# Side-chain replacements in an Fv directed at 1,4-dihydroxy-6-naphthoate synthase

A surface that mixes carboxylates, lysines and aromatic rings poses an awkward chemical problem. A binder must cover the nonpolar patches while giving nearby charges partners that make up for the water they lose. The site considered here is such a surface, on 1,4-dihydroxy-6-naphthoate synthase from Eubacteriales (the sequence may represent one domain).

Target: MYDDLYCKVFVDTDMDYEKLFALLINCIDGKKEAVNYIITEWCDISVQKNKEYNVEQYLLDSTDFLYWKYYLDIEPHNIEESQYIKNIANLLSCLKGCCKGVIIACDFEDEVNGMM

Starting antibody Fv: VH: EVQLVESGPALVKPTQTLTLTCSFSGFSLRTSLVDVSWIRQPPGKALEWLALIEAFSPKNYITYSSSLKTRLTISKDTSKSQVVLTMTNMDPVDTATYYCARIRYDHLFYSVSYRLWGRGTLVTVSS VL: QPVLTQPPSASGTPGQRVTISCSGSSSNIGSYYVSWYQQVPGTAPKLLIYGNSRRASGVPDRFSGSKSATSASLAISGLQSEDEADYYCAAPDSSNPRSAVFGGGTKLTVL

Here is the predicted structure of the unmutated complex.
Amino acid sequence: MYDDLYCKVFVDTDMDYEKLFALLINCIDGKKEAVNYIITEWCDISVQKNKEYNVEQYLLDSTDFLYWKYYLDIEPHNIEESQYIKNIANLLSCLKGCCKGVIIACDFEDEVNGMM
Amino acid sequence: EVQLVESGPALVKPTQTLTLTCSFSGFSLRTSLVDVSWIRQPPGKALEWLALIEAFSPKNYITYSSSLKTRLTISKDTSKSQVVLTMTNMDPVDTATYYCARIRYDHLFYSVSYRLWGRGTLVTVSS
Amino acid sequence: QPVLTQPPSASGTPGQRVTISCSGSSSNIGSYYVSWYQQVPGTAPKLLIYGNSRRASGVPDRFSGSKSATSASLAISGLQSEDEADYYCAAPDSSNPRSAVFGGGTKLTVL
């Protein structure tokens, strides 16, 4: 039981923003709600360019996810907690199939990682 | 469990500097990835926002209440999983329960919500 | 700076529906999402509603929120004795979008 189900997901990919956005829509069967915003039956996703992205820092350490190009902010709606966590794990698995790296920061990271 | 706990002196004399610490634990990825805000509540009165420090970037973005900014300093010590608030020139009107809270910023419509609160610490300013 | 206005008190009997209003301006509620907090006396505030109408985790569906223009409303249906608490609305203000302007609070009494 978690008080806060918010997720931040850092994404390392060579895709440009529009391609990442399209990938996400396909991964979760989502709909574009706004320029940087996807809605599904069970969550909202904000797709952000990371202002901290720095190619020099990335080349020095490509595992430092705070410098990756993109991140997602994810919030649940109309879903029970256990199903939400499962759906997040499925989303991350989908992204990992197409991206160089995917890192989640949330209170239930261990449960998500255990499902993958 | 994910927790925030405030600590600091219960009694401060007028003109002294108050230092409050928000300790956080139970975060599984990185303890430095906690965005923290300070809010206070004078006895029997409404909540008043004080400051914010954002930690989901290499640089910590900091924002202060415009009316109190000359008296406030907020910082983060990632090695101790702590956020520290300093408030100078304390006065009896600053008597309040001080809370730290985890903040979430929704980039759509610029919404802010205070998702997890510490239990609060009462600071009395009296001679 | 504009202040969010709430009635200082509200009351109801068990099973009733109670609403708590929150009035602001175009620079806060009119431009930004509203959140609501419950504070049981002697305890810290707890998030009830965010994004105008979304319930936080563990909040019963008898709590609901809405927004129209520069006003927001919290509704509690099927009122219960444990709902006796102080309720605060909050929203950012355009002068500082990462801050919060809180309402003055509403003390809900369950008779």

All structures and effects are computed predictions, and none is confirmed by experiment. Numbering runs sequentially along each chain. Binder residues carry the label VH or VL, and unlabelled residues are the target's. Each variant is built on, and compared with, the best design so far, called the template.

## CDR-H1 and CDR-H3

VH V34M is predicted to bind more tightly than the starting design and becomes the template. Neither valine nor methionine makes steady contact with the target at this CDR-H1 position. The effect is presumably indirect, perhaps through the way the longer side chain supports the loop.

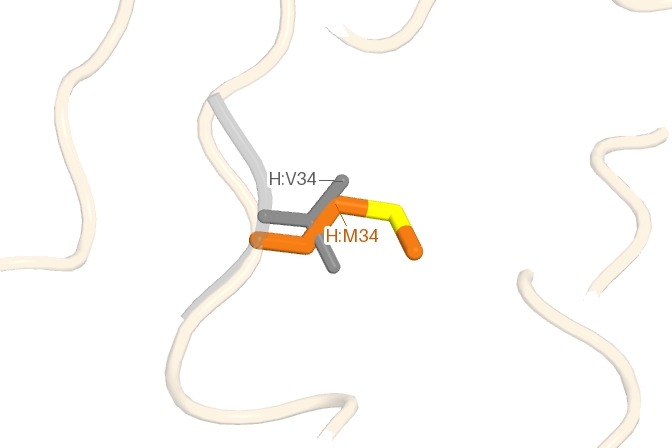
VH V34M, with the old side chain in gray and the new in orange; target residues, blue in these close-ups, are too distant to be drawn here. In every panel, a dashed line is a polar contact in that particular model; the description keeps to bonds found in a majority of the models.

Combining VH R30K with VH Y105Q gives a variant predicted to bind far more weakly, and it is dropped. In the template, VH Arg30 hydrogen-bonds to the Asp107 backbone and lies against Asp107 and Glu109, while VH Tyr105 has no persistent target contact. The variant cannot be placed reliably on the target, so the loss cannot be traced to a particular interaction or to either replacement.

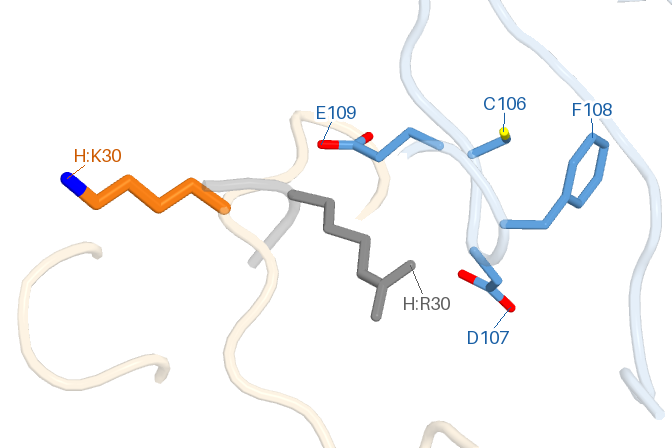
VH R30K beside target Cys106, Asp107, Phe108 and Glu109.

With VH D106N, predicted binding tightens, and the replacement is carried forward. The aspartate has no steady partner, whereas the asparagine grazes Ser46, Asp73 and Glu75, and neighbouring VH His107 regains a hydrogen bond to Tyr71 seen in the starting design. A neutral amide of similar size plausibly relieves repulsion from the target's carboxylates.

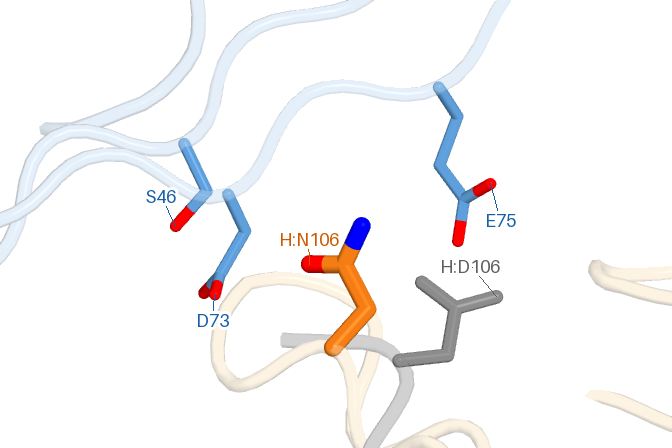
VH D106N near target Ser46, Asp73 and Glu75.

## CDR-H2 and the surface around Glu52

VH S57N leaves predicted binding essentially unchanged, and the template stands. Serine only brushes Glu52, while asparagine rests against it more fully. That added contact, with no complementary charge, appears to be worth little.

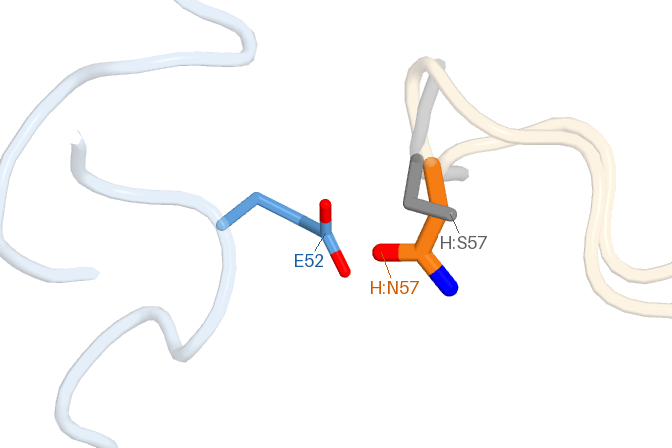
VH S57N next to target Glu52.

The variant carrying VH F56W and VH S57R is predicted to bind more tightly and becomes the template. Where phenylalanine lies against Lys8, the larger indole also covers Phe10, Leu66 and Tyr71. VH Arg57 forms a salt bridge with Glu52 and hydrogen bonds with Asn50 and Tyr71. It also lies along Lys51, despite their like charges, and VH Tyr61 gains contact with that lysine. Both changes make chemical sense, although this variant alone cannot divide the credit.

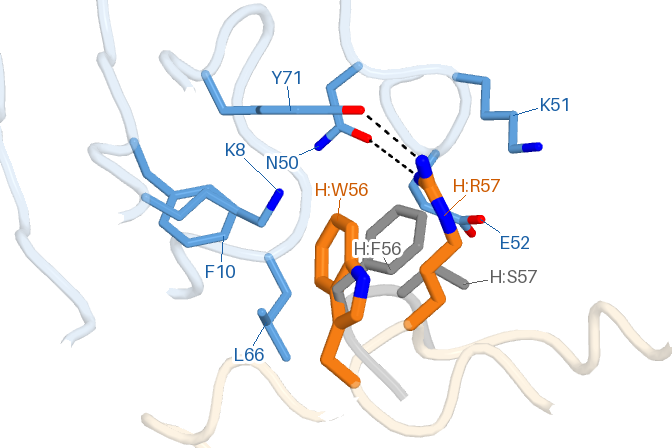
VH F56W and VH S57R among target Lys8, Phe10, Asn50, Lys51, Glu52, Leu66 and Tyr71.

Weaker binding is predicted for VH R57N, so the arginine stays. Asparagine still touches Glu52 but gives up the salt bridge and the hydrogen bonds to Asn50 and Tyr71. VH Trp56 also loses Leu66, and VH Tyr61 its packing against Lys51 and Glu52. A new salt bridge from VH Arg30 to Glu109 does not compensate. The reach and charge of VH Arg57 thus seem to outweigh any repulsion from Lys51.

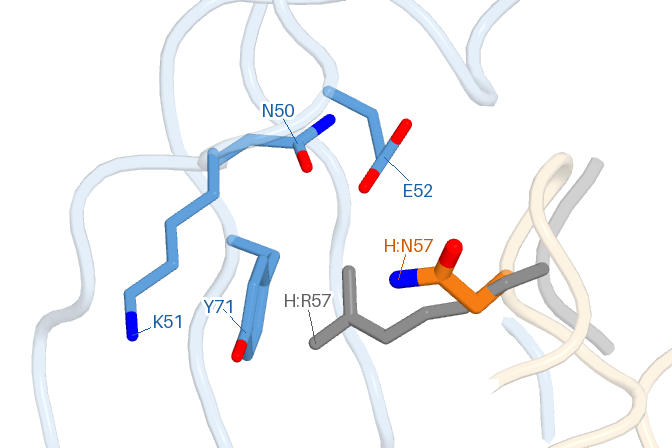
VH R57N with target Asn50, Lys51, Glu52 and Tyr71.

## CDR-H3 and the surrounding loops

VH E54R together with VH R104G is predicted to bind much more weakly and is not kept. In the template, VH Glu54 lies at the edge of contact with Lys51, and VH Arg104 pairs with Asp4 while resting on Tyr6. No dependable pose emerges for the variant. An added positive charge near Lys51, lost cover on Tyr6 and a glycine-loosened loop are all possible causes.

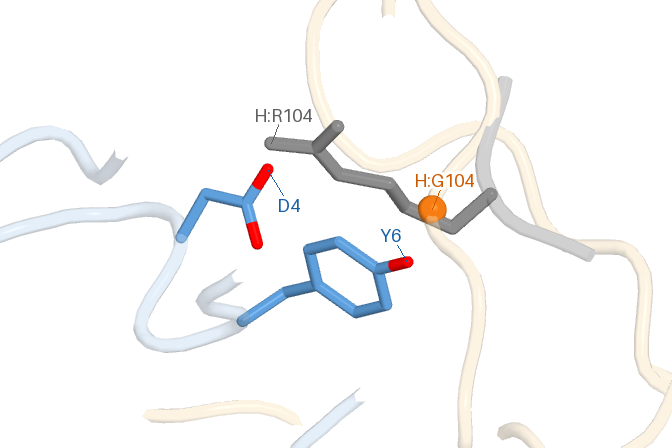
VH R104G, with the variant laid onto the template's pose, near target Asp4 and Tyr6.

The single replacement VH R115Y makes predicted binding far weaker, and the template is retained. Arginine at this CDR-H3 position bridges the carboxylates of Asp4 and Glu75. Tyrosine can touch Asp4 and hydrogen-bond to it, but offers no countercharge to either acid. Other contacts shift as well, with VH Leu29 meeting Phe65 and Ala105 and VH Trp56 leaving Leu66. The likely reading is that this acidic pair needs a cation.

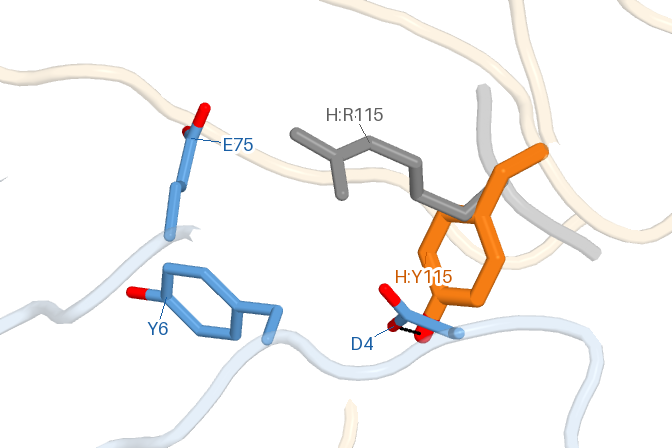
VH R115Y beside target Asp4, Tyr6 and Glu75.

A variant with VH Y61D and VH R115N is predicted to bind far more weakly and is set aside. VH Asp61 gains a salt bridge to Lys51, at the cost of the tyrosine's packing on Lys51 and Glu52 and its hydrogen bond to Glu52. VH Asn115 hydrogen-bonds to Asp4 but lacks the arginine's salt bridges, although VL Arg54 now pairs with Glu75. The result fits a need for charge at VH position 115, but the contribution of VH Y61D remains unresolved.

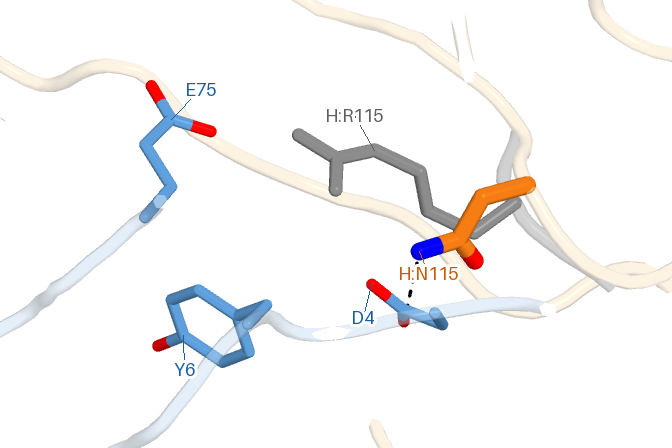
VH R115N beside target Asp4, Tyr6 and Glu75.

For VH E54Q with VH L108S, the prediction is weaker binding, and neither is adopted. VH Gln54 lacks even the glutamate's marginal contact with Lys51, and VH Tyr61 no longer packs against Lys51 and Glu52. VH Ser108 still touches Tyr37, as leucine does, and adds hydrogen bonds to Ser46 and the Asn36 backbone. These may be a poor exchange for nonpolar bulk against a ring, though the lost charge at VH position 54 could equally be responsible.

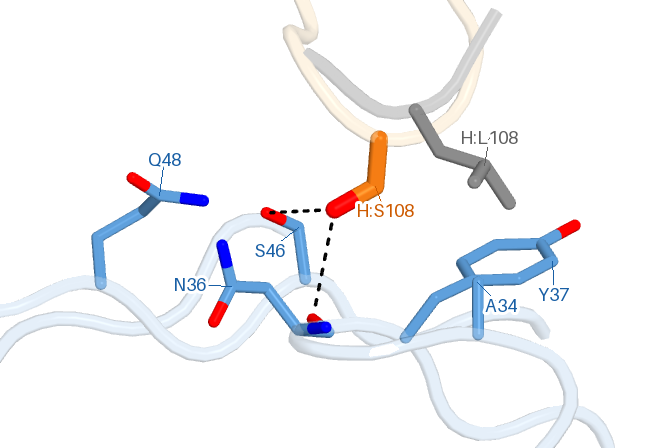
VH L108S among target Ala34, Asn36, Tyr37, Ser46 and Gln48.

VH L108I paired with VL Y50F is predicted to bind about as tightly as the template, which remains in place. Isoleucine preserves the contact with Tyr37 and extends to Asp44 and Ser46. In the framework, VL Tyr50 skims Glu75 and Pro76, whereas phenylalanine settles against Glu75. Both replacements conserve size and nonpolar surface, which may explain why they are tolerated together.

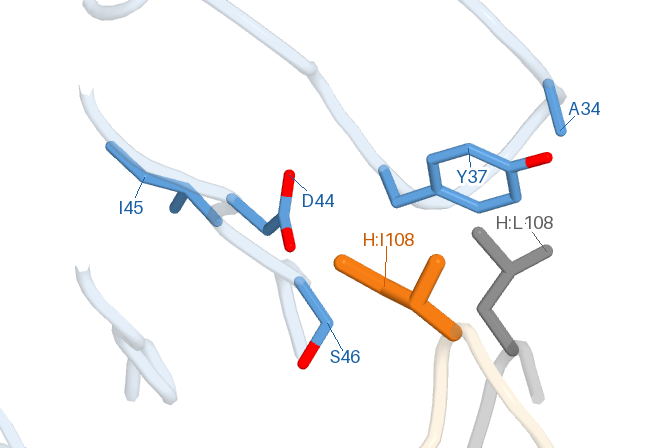
VH L108I among target Ala34, Tyr37, Asp44, Ile45 and Ser46.

Introducing VH R30N and VH R102K weakens predicted binding sharply, and the variant is discarded. VH Arg30, which in this template forms a salt bridge with Asp64, gives way to an asparagine that touches Cys106 and hydrogen-bonds to Asp107. VH Lys102 keeps the arginine's salt bridges to Asp4 and Asp107. Elsewhere, VH Leu29 gains contacts with Phe65 and Glu109, and VH Arg57 loses its packing on Glu52. These shifts do not clearly account for so large a drop or assign it to one replacement.

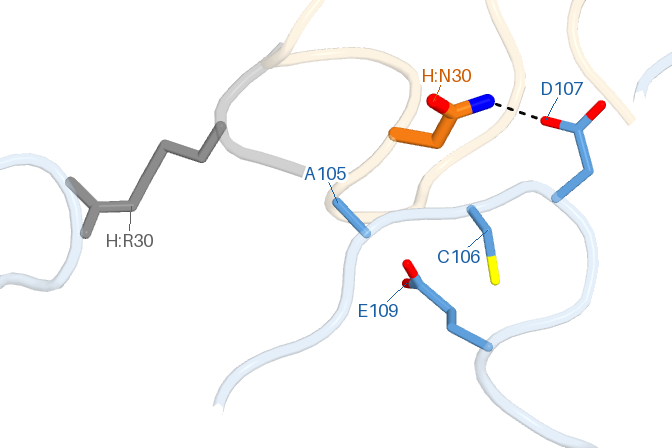
VH R30N, with the template laid onto the variant's pose, near target Ala105, Cys106, Asp107 and Glu109.

The pair VH R57I and VH R104K is predicted to bind much more weakly, leaving the template as it is. Isoleucine lies against Glu52 but can reproduce neither the arginine's salt bridge nor its hydrogen bonds. VH Lys104 stays on Tyr6 and switches its ionic partner from Asp4 to Glu75, while VL Ser57 loses contact with Tyr2 and Asp3. Removal of VH Arg57 probably explains part of the decline, as VH R57N suggests, but the lysine may add to it.

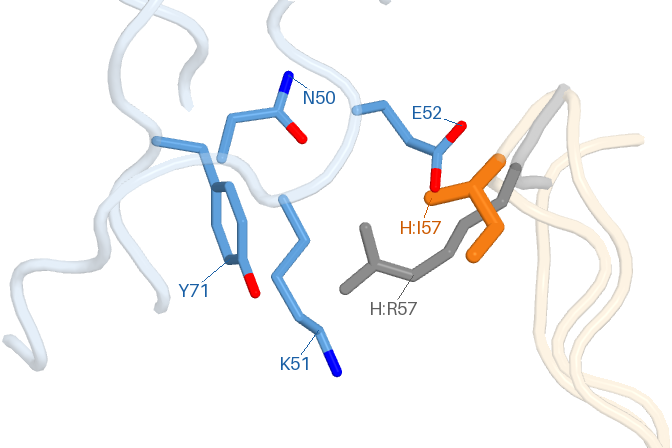
VH R57I with target Asn50, Lys51, Glu52 and Tyr71.

## The Lys8 strand and the adjoining surface

Reverting one position with VH W56F weakens predicted binding, so tryptophan is kept. Phenylalanine contacts Lys8, Phe10 and Ala105 but does not reach Leu66 or Tyr71. VH Leu33 also loses Ala105, and VH Arg57 draws away from Lys51. Since the arginine is present in both designs, this comparison isolates a benefit of tryptophan, probably from its broader ring spanning the patch.

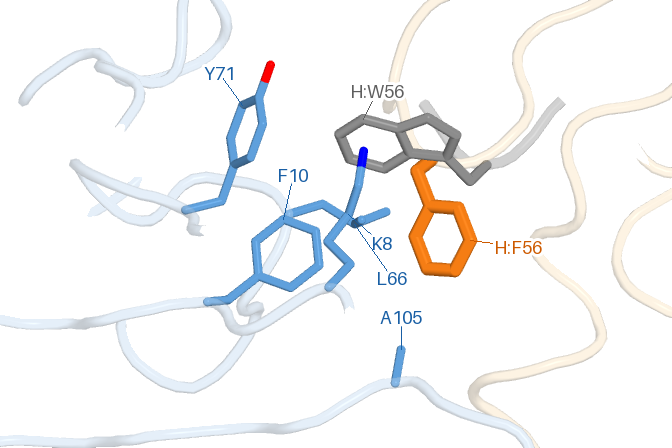
VH W56F among target Lys8, Phe10, Leu66, Tyr71 and Ala105.

VH L33A combined with VH R57S is predicted to bind more weakly and is not carried forward. VH Leu33 lies across Tyr6, Cys7, Lys8 and Ala105, and alanine is too short to keep steady contact with any of them. VH Ser57 touches Glu52 without the arginine's polar network, and VH Trp56 again loses Leu66. Because replacing VH Arg57 alone already weakens predicted binding, the leucine's importance is not established.

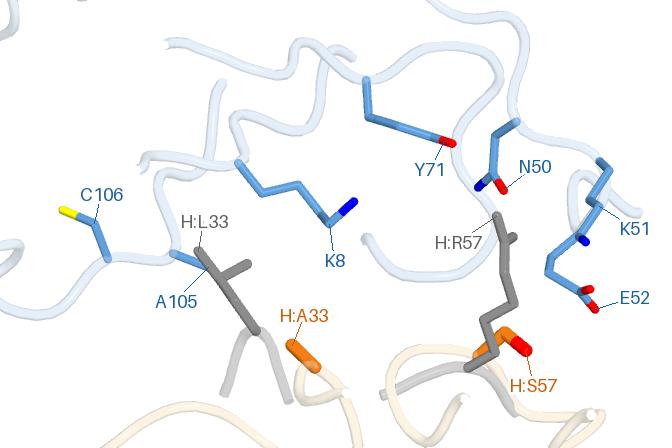
VH R57S and VH L33A with target Lys8, Asn50, Lys51, Glu52, Tyr71, Ala105 and Cys106.

Little change in binding is predicted for VH R30H with VL S57V, and the template is unchanged. VH His30 exchanges the Asp64 salt bridge for hydrogen bonds to Glu109 and the Ile104 backbone, and rests on Ala105 and Glu109. VL Val57 gives up the serine's hydrogen bond to the Tyr2 backbone, keeps Asp3 and adds Leu5. Both positions seem able to find alternative partners, although opposing effects could be cancelling.

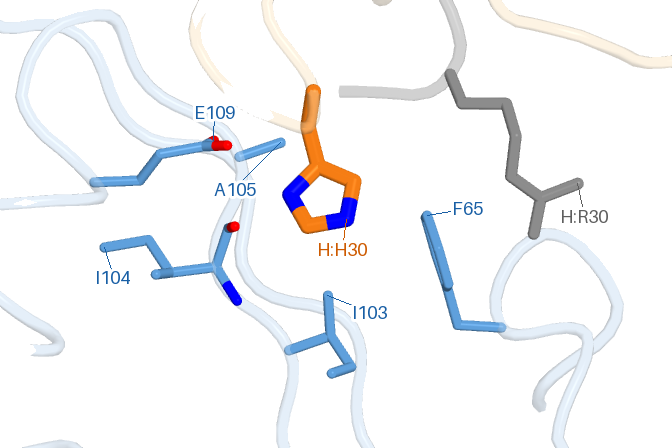
VH R30H, with the template laid onto the variant's pose, near target Phe65, Ile103, Ile104, Ala105 and Glu109.

VH R104V is predicted to bind about as well as the template and does not displace it. Valine retains the contact with Tyr6 but loses the salt bridge to Asp4. That bridge appears dispensable, perhaps because VH Arg102 and VH Arg115 also serve Asp4. Its loss is therefore unlikely to explain, by itself, the poor predictions for the variants containing VH R104G or VH R104K.

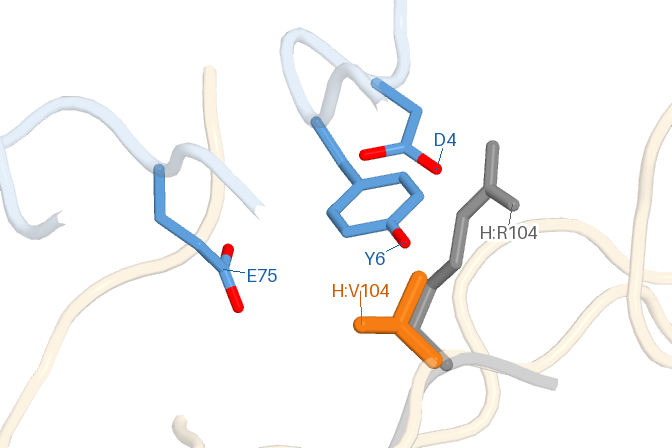
VH R104V beside target Asp4, Tyr6 and Glu75.

## The complete interface

The best design carries VH V34M, F56W, S57R and D106N. It has a confidently modelled interface and is predicted to bind far more tightly than the starting Fv.

Final sequence: VH: EVQLVESGPALVKPTQTLTLTCSFSGFSLRTSLMDVSWIRQPPGKALEWLALIEAWRPKNYITYSSSLKTRLTISKDTSKSQVVLTMTNMDPVDTATYYCARIRYNHLFYSVSYRLWGRGTLVTVSS VL: QPVLTQPPSASGTPGQRVTISCSGSSSNIGSYYVSWYQQVPGTAPKLLIYGNSRRASGVPDRFSGSKSATSASLAISGLQSEDEADYYCAAPDSSNPRSAVFGGGTKLTVL

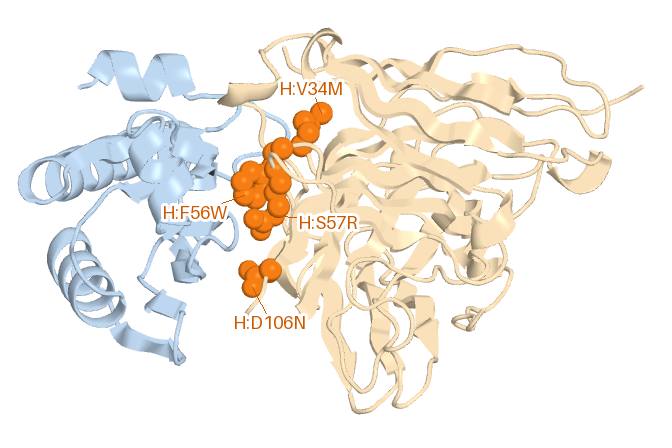
The final complex, with the target in pale blue, the binder in pale orange and the side chains that differ from the start as orange spheres.

The predictions favor a broad aromatic at VH position 56, where tryptophan spans Lys8, Phe10, Leu66 and Tyr71, and beside it an arginine at VH position 57 to engage Glu52, Asn50 and Tyr71. They also favor arginine at VH position 115, between Asp4 and Glu75, a neutral amide at VH position 106, and methionine at VH position 34, away from direct contact.

Support is less direct for VH Arg102 between Asp4 and Asp107, VH Tyr61 against Lys51 and Glu52, VH Leu33 on the Lys8 strand, and a branched nonpolar residue at VH position 108 against Tyr37, since these are changed only in pairs. VH position 104 accepts valine on Tyr6, and VH position 30 accepts histidine, at least alongside VL S57V.

The changes to avoid, by these predictions, are a smaller ring at VH position 56, neutral side chains at VH positions 57 and 115, and a carboxylate at VH position 106, near Asp73 and Glu75. A new hydrogen bond or salt bridge does not by itself signal tighter predicted binding, so each should be weighed against the contacts it displaces.